# Designing an antibody Fv against a Hymenobacter CBM-cenC domain-containing protein

Target, the CBM-cenC domain-containing protein: MSFFQSARWRQLGRAAAGALLLGACTDRQPELPPLSAGQQPVLSTSFEGLAGWTAADRLASVTQEHARTGRYALKAGRDLEYSLGYSGRLGDLLPQGALRLRLTAWAFTERPTDALLILQVVRPDQNDHSVVYEKLELGRIVTRSGQWTPVSASVELPAEATPDSQLRLYLWYPNALNFIYLDDVALYREDNY

Starting Fv (H: heavy, L: light, target residues unprefixed, each chain numbered sequentially): VH: EVQLQESGPGLVQPSQSLSITCTVSGFSLTTYNIHWVRQSPGKGLEWLGVILYFGPKPYNAAFISRLSISKDNSKSQVFFKMNSLQTNDTAIYFCVRLRTGRDPHTYWGQGTLVTVSA VL: DVLMTQTPLSLPVSLGDQASISCRSSQTVQTVTGINRLEWYLQKPGQSPKLLIYKASDRASGVPDRFSGSGSGTDFTLKISRVEAADLGVYYCFQTYDHPYTFGGGTKLEIK

All structures and binding effects here were computed, and none has been tested experimentally.

## The light-chain loops and CDR-H2

Round 1 introduced L:T31R and L:V32D, and predicted affinity worsened sharply. In CDR-L1, L:Thr31 had hydrogen-bonded to Asp114, while L:Val32 bonded to it through the backbone and rested against Gly139 and Arg140. The variant could not be placed reliably, so any misfit of the two new charges was conjecture.

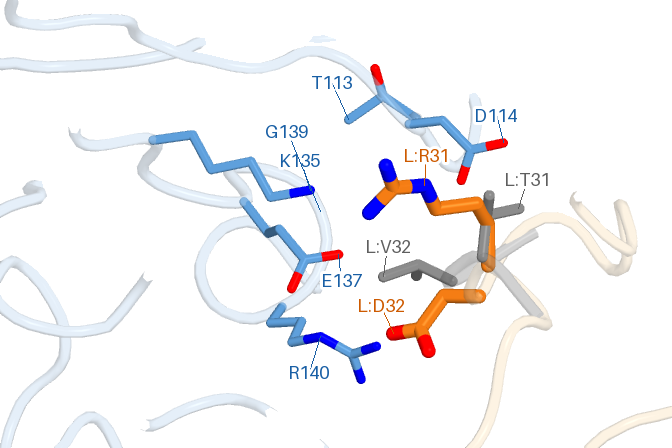
L:T31R and L:V32D overlaid on the earlier pose near Asp114 and Arg140, with old side chains gray, new ones orange and target residues blue. Throughout, dashed lines are the polar contacts of just the one model drawn; a bond that most other predictions lack is treated as absent in the text.

Given H:Y53L and H:P58L in round 2, the variant was expected to far surpass the starting design. In CDR-H2, H:Leu53 kept the tyrosine's contact with Tyr82 but gave up its hydrogen bond to Arg58. H:Leu58 lay against Tyr133, as the proline had, and H:Asn33 gained a hydrogen bond to Tyr82. Leucine may have fitted these aromatic surfaces better, and both replacements were carried forward.

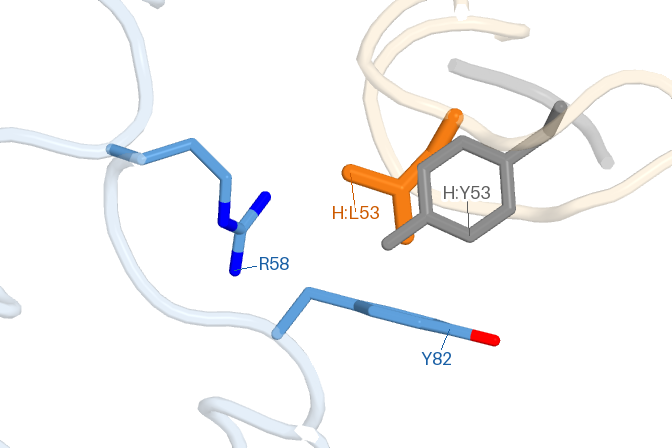
H:Y53L beside Arg58 and Tyr82.

With H:L58P and L:D98Y in round 3, engagement likely faded greatly. The restored proline made no consistent contact, and in CDR-L3 the salt bridge from L:Asp98 to Lys135 gave way to a glancing touch by tyrosine. H:Pro56 reached Tyr170, but H:Phe54 lost it, and H:Asn33 and H:Leu53 both lost Tyr82. Either replacement could have been responsible.

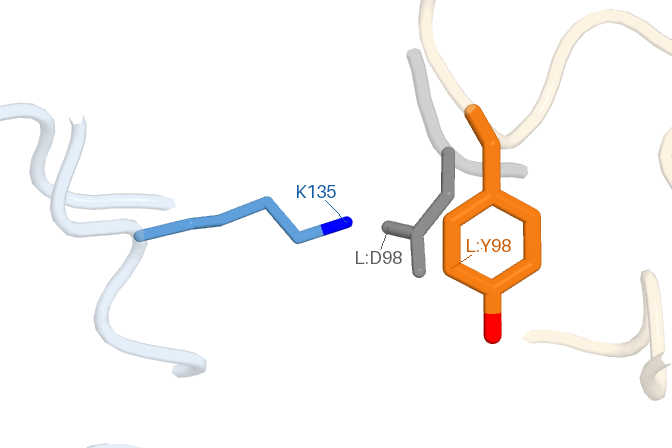
L:D98Y beside Lys135.

In round 4's H:P56E and H:Y59F variant, modelled binding was much weaker than in the best design so far. H:Glu56 kept the proline's contact with Arg168 and added a salt bridge to Arg58. H:Phe59 settled against Asn127, which the tyrosine had only brushed. However, H:Phe54 left Tyr82 and Tyr170 for Arg58, suggesting that the aromatic contacts were worth more than the new charge pair.

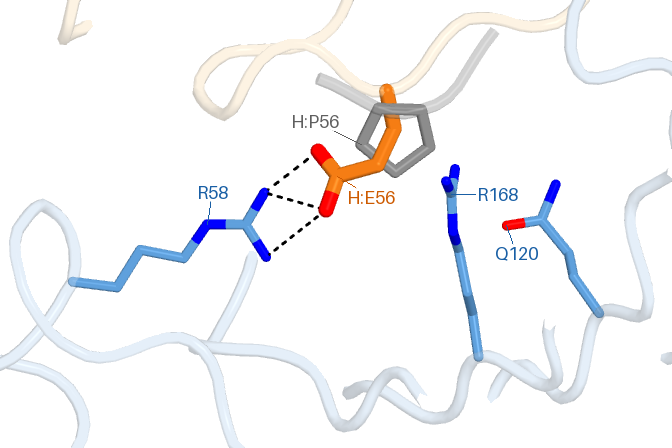
H:P56E among Arg58, Gln120 and Arg168.

Round 5 brought H:Y59R and L:V32G, and predicted affinity dropped steeply. H:Tyr59 had only grazed Asn127 and His129, whereas L:Val32 had nestled against Glu137, Gly139 and Arg140. Glycine would remove that side chain and could loosen the loop, but no dependable pose emerged to test the idea.

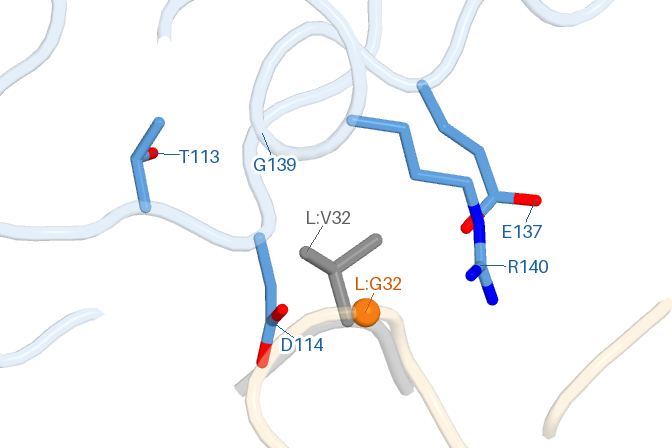
L:V32G near Asp114, Glu137, Gly139 and Arg140.

## Around Asp114, Tyr82 and Arg140

Given L:T33Y and L:R37N in round 6, binding was expected to fall far short of the best design so far. L:Thr33 had touched Pro112 and Thr113 and hydrogen-bonded to Asp114 through both side chain and backbone. Tyrosine stayed on this patch and bonded to the Gly139 backbone, but lost the bonds to Asp114, perhaps because of its bulk. L:Asn37, like the arginine, hardly reached the target.

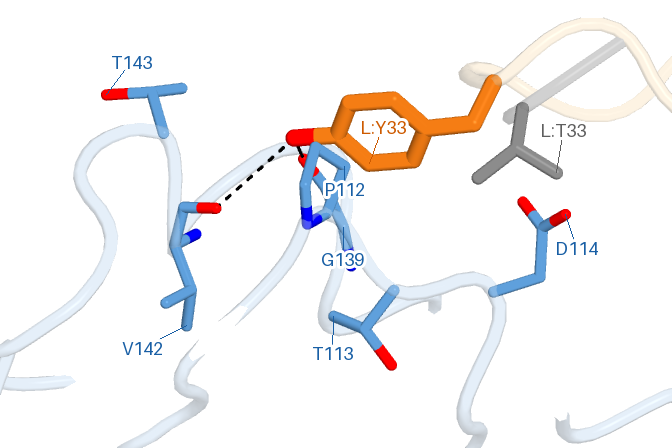
L:T33Y near Pro112, Thr113, Asp114 and Gly139.

With H:L53D alone in round 7, engagement likely weakened greatly. Aspartate formed a salt bridge with Arg58 but abandoned the leucine's contact with Tyr82. An exposed charge pair competes with water, and this one apparently could not repay the lost nonpolar contact.

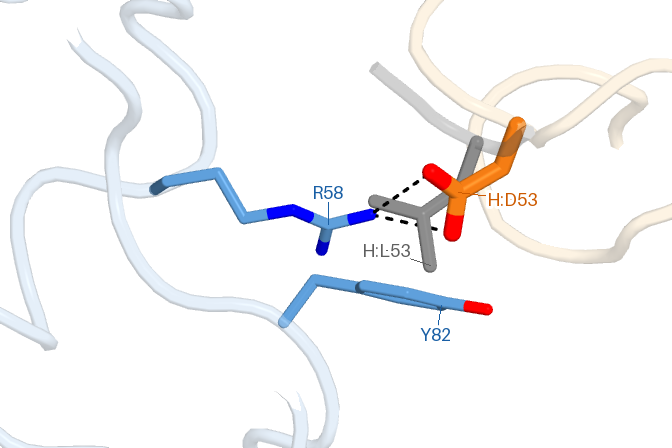
H:L53D with Arg58 and Tyr82.

In round 8's H:L53Y and L:T33M variant, computed binding was far weaker than in the best design so far. H:Tyr53 touched and hydrogen-bonded to both Arg58 and Tyr82. L:Met33 kept the threonine's surface contacts and backbone bond to Asp114, losing the side-chain bond. The contacts did not clearly explain so large a decline.

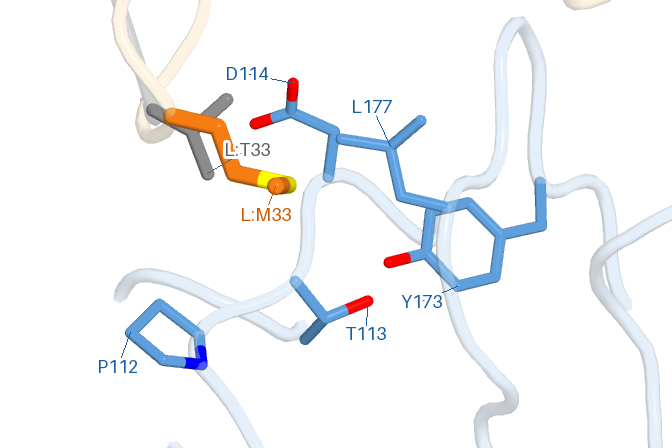
L:T33M near Pro112, Thr113 and Asp114.

Round 9 tried L:V32P and L:Y97R, and predicted affinity worsened. Proline has no backbone NH, and L:Pro32 lost the valine's bond to Asp114, touching only Arg140. L:Arg97 kept the backbone bond to Lys135 and turned the tyrosine's hydrogen bond with Glu137 into a salt bridge. It also put positive charge close to Lys135 and Arg140, so repulsion may have contributed.

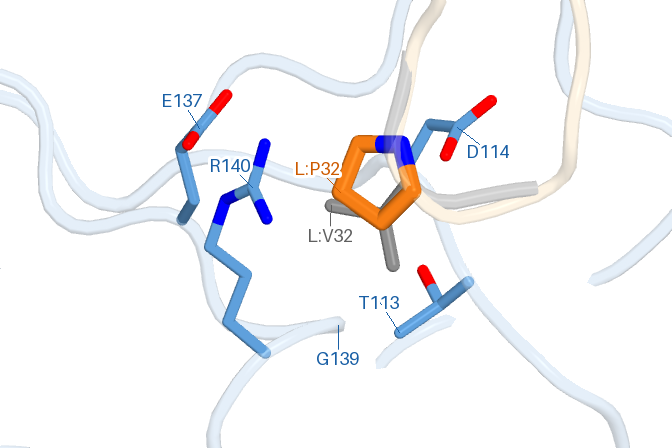
L:V32P near Asp114, Glu137 and Arg140.

## CDR-H2 and its partner loops

Given H:L58A in round 10, the variant was expected to bind less well than the best design so far. Alanine still touched Tyr133, but its methyl group presumably covered less of the ring than leucine had.

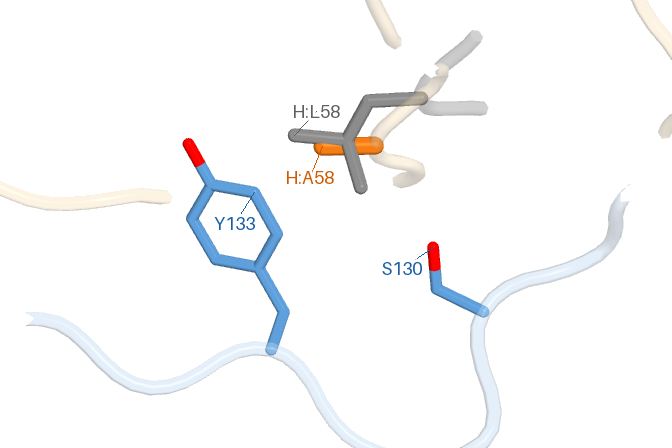
H:L58A beside Ser130 and Tyr133.

With H:P56Q and L:V32H in round 11, engagement likely fell off severely. H:Pro56 had leaned on Arg168, and L:Val32 had sat by Gly139 and Arg140. Both became larger and more polar, but the complex was too uncertain to show what went on at either site.

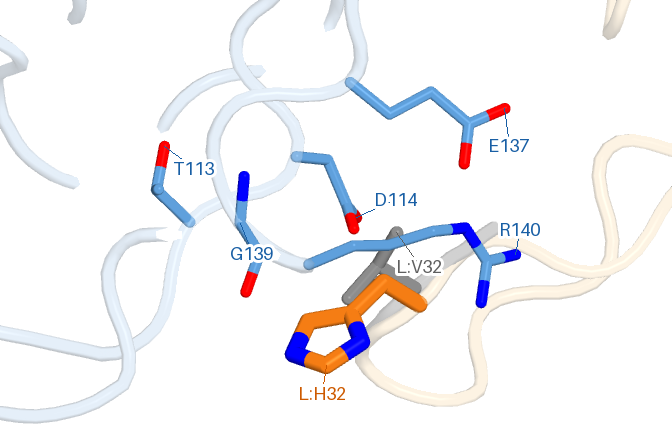
L:V32H near Asp114, Gly139 and Arg140.

In round 12's H:T30S and H:L53R variant, predicted binding was much weaker than in the best design so far. H:Ser30 lost the threonine's faint contact with Asp57 and Arg58. H:Arg53 still lay against Tyr82, yet H:Phe54 lost Tyr170 and L:His99 lost Tyr133. Touching Tyr82 thus seemed insufficient, and the long, charged side chain may have disturbed the wider fit.

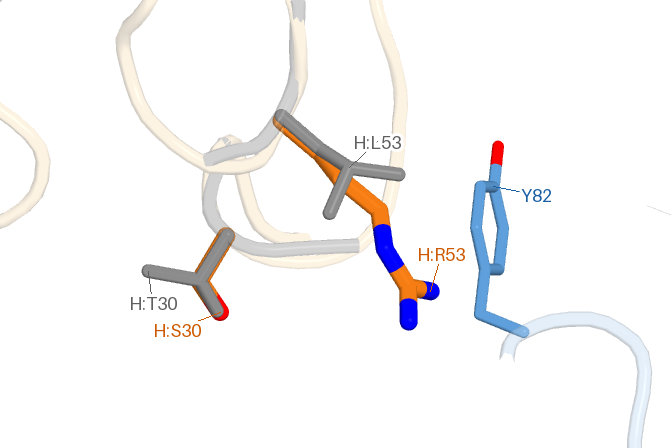
H:L53R and H:T30S near Tyr82, with the old binder overlaid on the new pose.

## CDR-H3 and the light-chain loops

Round 13 made the single replacement H:G101N, and predicted affinity improved. This CDR-H3 glycine had offered only a backbone hydrogen bond to Asn175. Asparagine hydrogen-bonded to the backbones of Arg78, Tyr173, Asn175 and Ala176, bonded to Glu81 through its own backbone and lay against Pro174. An amide both donates and accepts hydrogen bonds, which probably suited these target loops. It was carried forward.

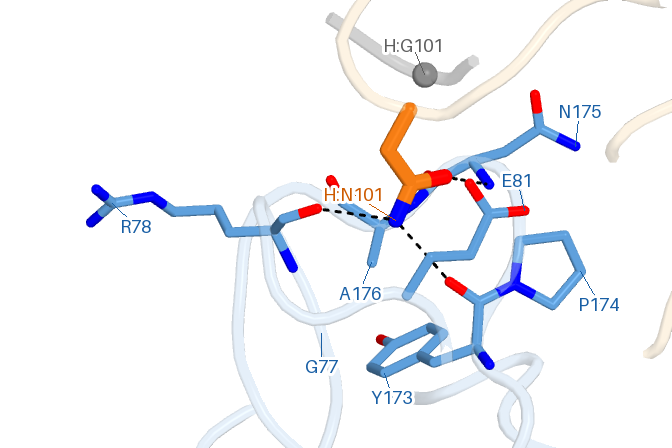
H:G101N among Arg78, Glu81, Tyr173, Pro174, Asn175 and Ala176.

Given L:R37L and L:H99F in round 14, the variant was expected to outdo the best design so far. L:Leu37 gave up the arginine's contact with Pro174 and only skimmed Asn175. L:Phe99 met Tyr133, as the histidine had, with a less polar ring that may have suited it better. Small shifts also brought H:Asn101 against Arg78 and took H:Pro56 off Arg168. Neither replacement was tested alone, and both were kept.

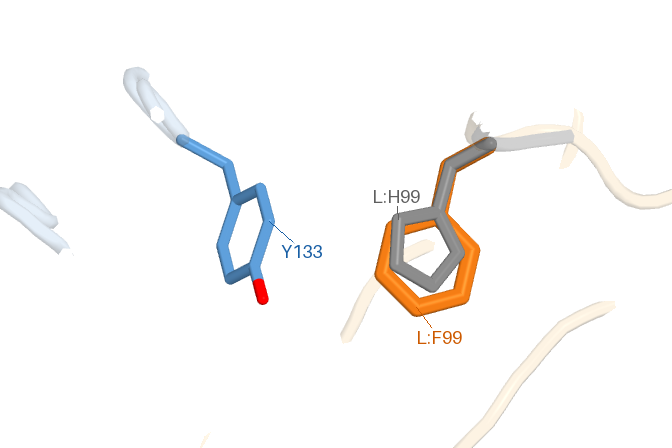
L:H99F beside Tyr133.

With L:T33I in round 15, engagement likely remained steady. Isoleucine lost the side-chain hydrogen bond to Asp114 but kept the backbone bond and the contacts with Pro112, Thr113 and Asp114. The hydroxyl therefore appeared dispensable when a similarly branched residue took its place. Threonine was retained.

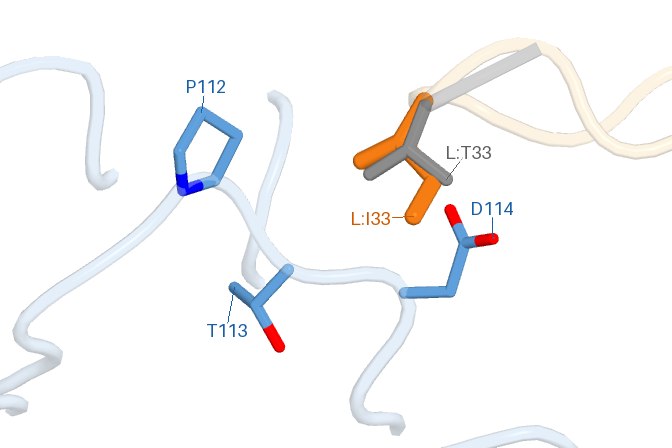
L:T33I near Pro112, Thr113 and Asp114.

## The Tyr133 and Glu81 patches

In round 16's H:L58Q and H:T100S variant, modelled binding was about as strong as in the best design so far. H:Gln58 kept the leucine's contact with Tyr133 and hydrogen-bonded to Gln120 and Ser130, while H:Ser100, like the threonine, only brushed Glu81. H:Lys57 gained a salt bridge to Asp128 but lost its bond to the Asn127 backbone, and H:Phe54 and H:Pro56 lost Arg168 and Val122, respectively. Gains and losses may have cancelled, and neither replacement was kept.

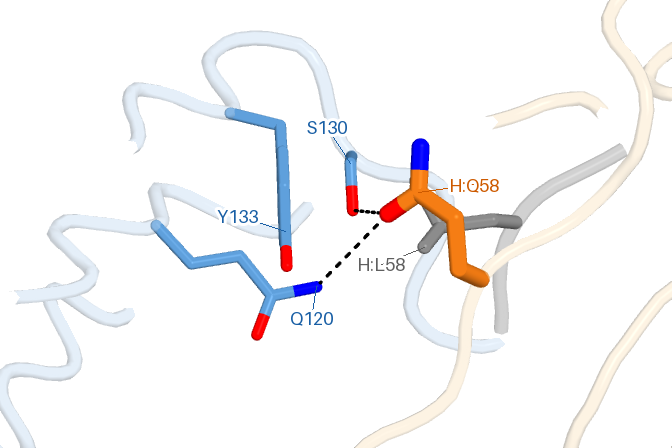
H:L58Q among Gln120, Ser130 and Tyr133.

## What this target wants from a binder

The best design overall came from round 14 and carried H:Y53L, H:P58L, H:G101N, L:R37L and L:H99F. It was predicted to bind far better than the start, with a confidently modelled interface.

Final sequence: VH: EVQLQESGPGLVQPSQSLSITCTVSGFSLTTYNIHWVRQSPGKGLEWLGVILLFGPKLYNAAFISRLSISKDNSKSQVFFKMNSLQTNDTAIYFCVRLRTNRDPHTYWGQGTLVTVSA VL: DVLMTQTPLSLPVSLGDQASISCRSSQTVQTVTGINLLEWYLQKPGQSPKLLIYKASDRASGVPDRFSGSGSGTDFTLKISRVEAADLGVYYCFQTYDFPYTFGGGTKLEIK

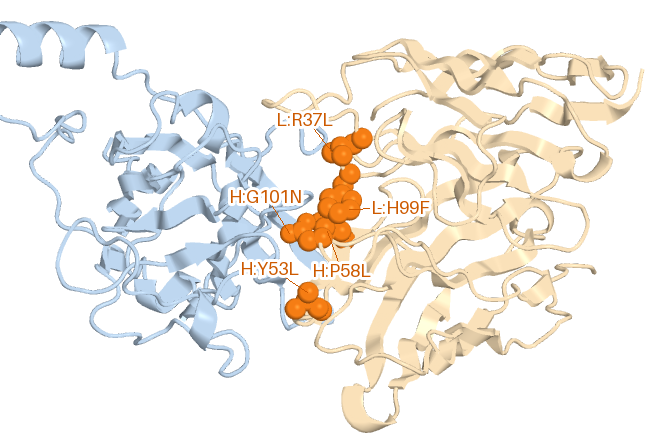
The final complex, with the target pale blue, the binder pale orange and side chains that differ from the start as orange spheres.

The predictions favored nonpolar cover for the target's tyrosines: H:Leu53 on Tyr82, H:Phe54 on Tyr82 and Tyr170, and H:Leu58 and L:Phe99 on Tyr133. At H:58, leucine beat alanine, and glutamine appeared tolerable. The clearest single gain was an amide at H:101, bonding to target backbone around Arg78 and Asn175.

The favored designs also kept L:Thr31, L:Val32 and a compact, branched residue at L:33 against Asp114. They retained L:Tyr97 at Glu137, L:Asp98 at Lys135, and H:Pro56 and H:Lys57 along the stretch from Gln120 to Ser130. Every variant altering L:32 or H:56 fared worse, though each carried a second replacement.

The predictions argued against charge at H:53, against losing the backbone bonds to Asp114, and against salt bridges gained at the expense of aromatic contacts or beside like charges.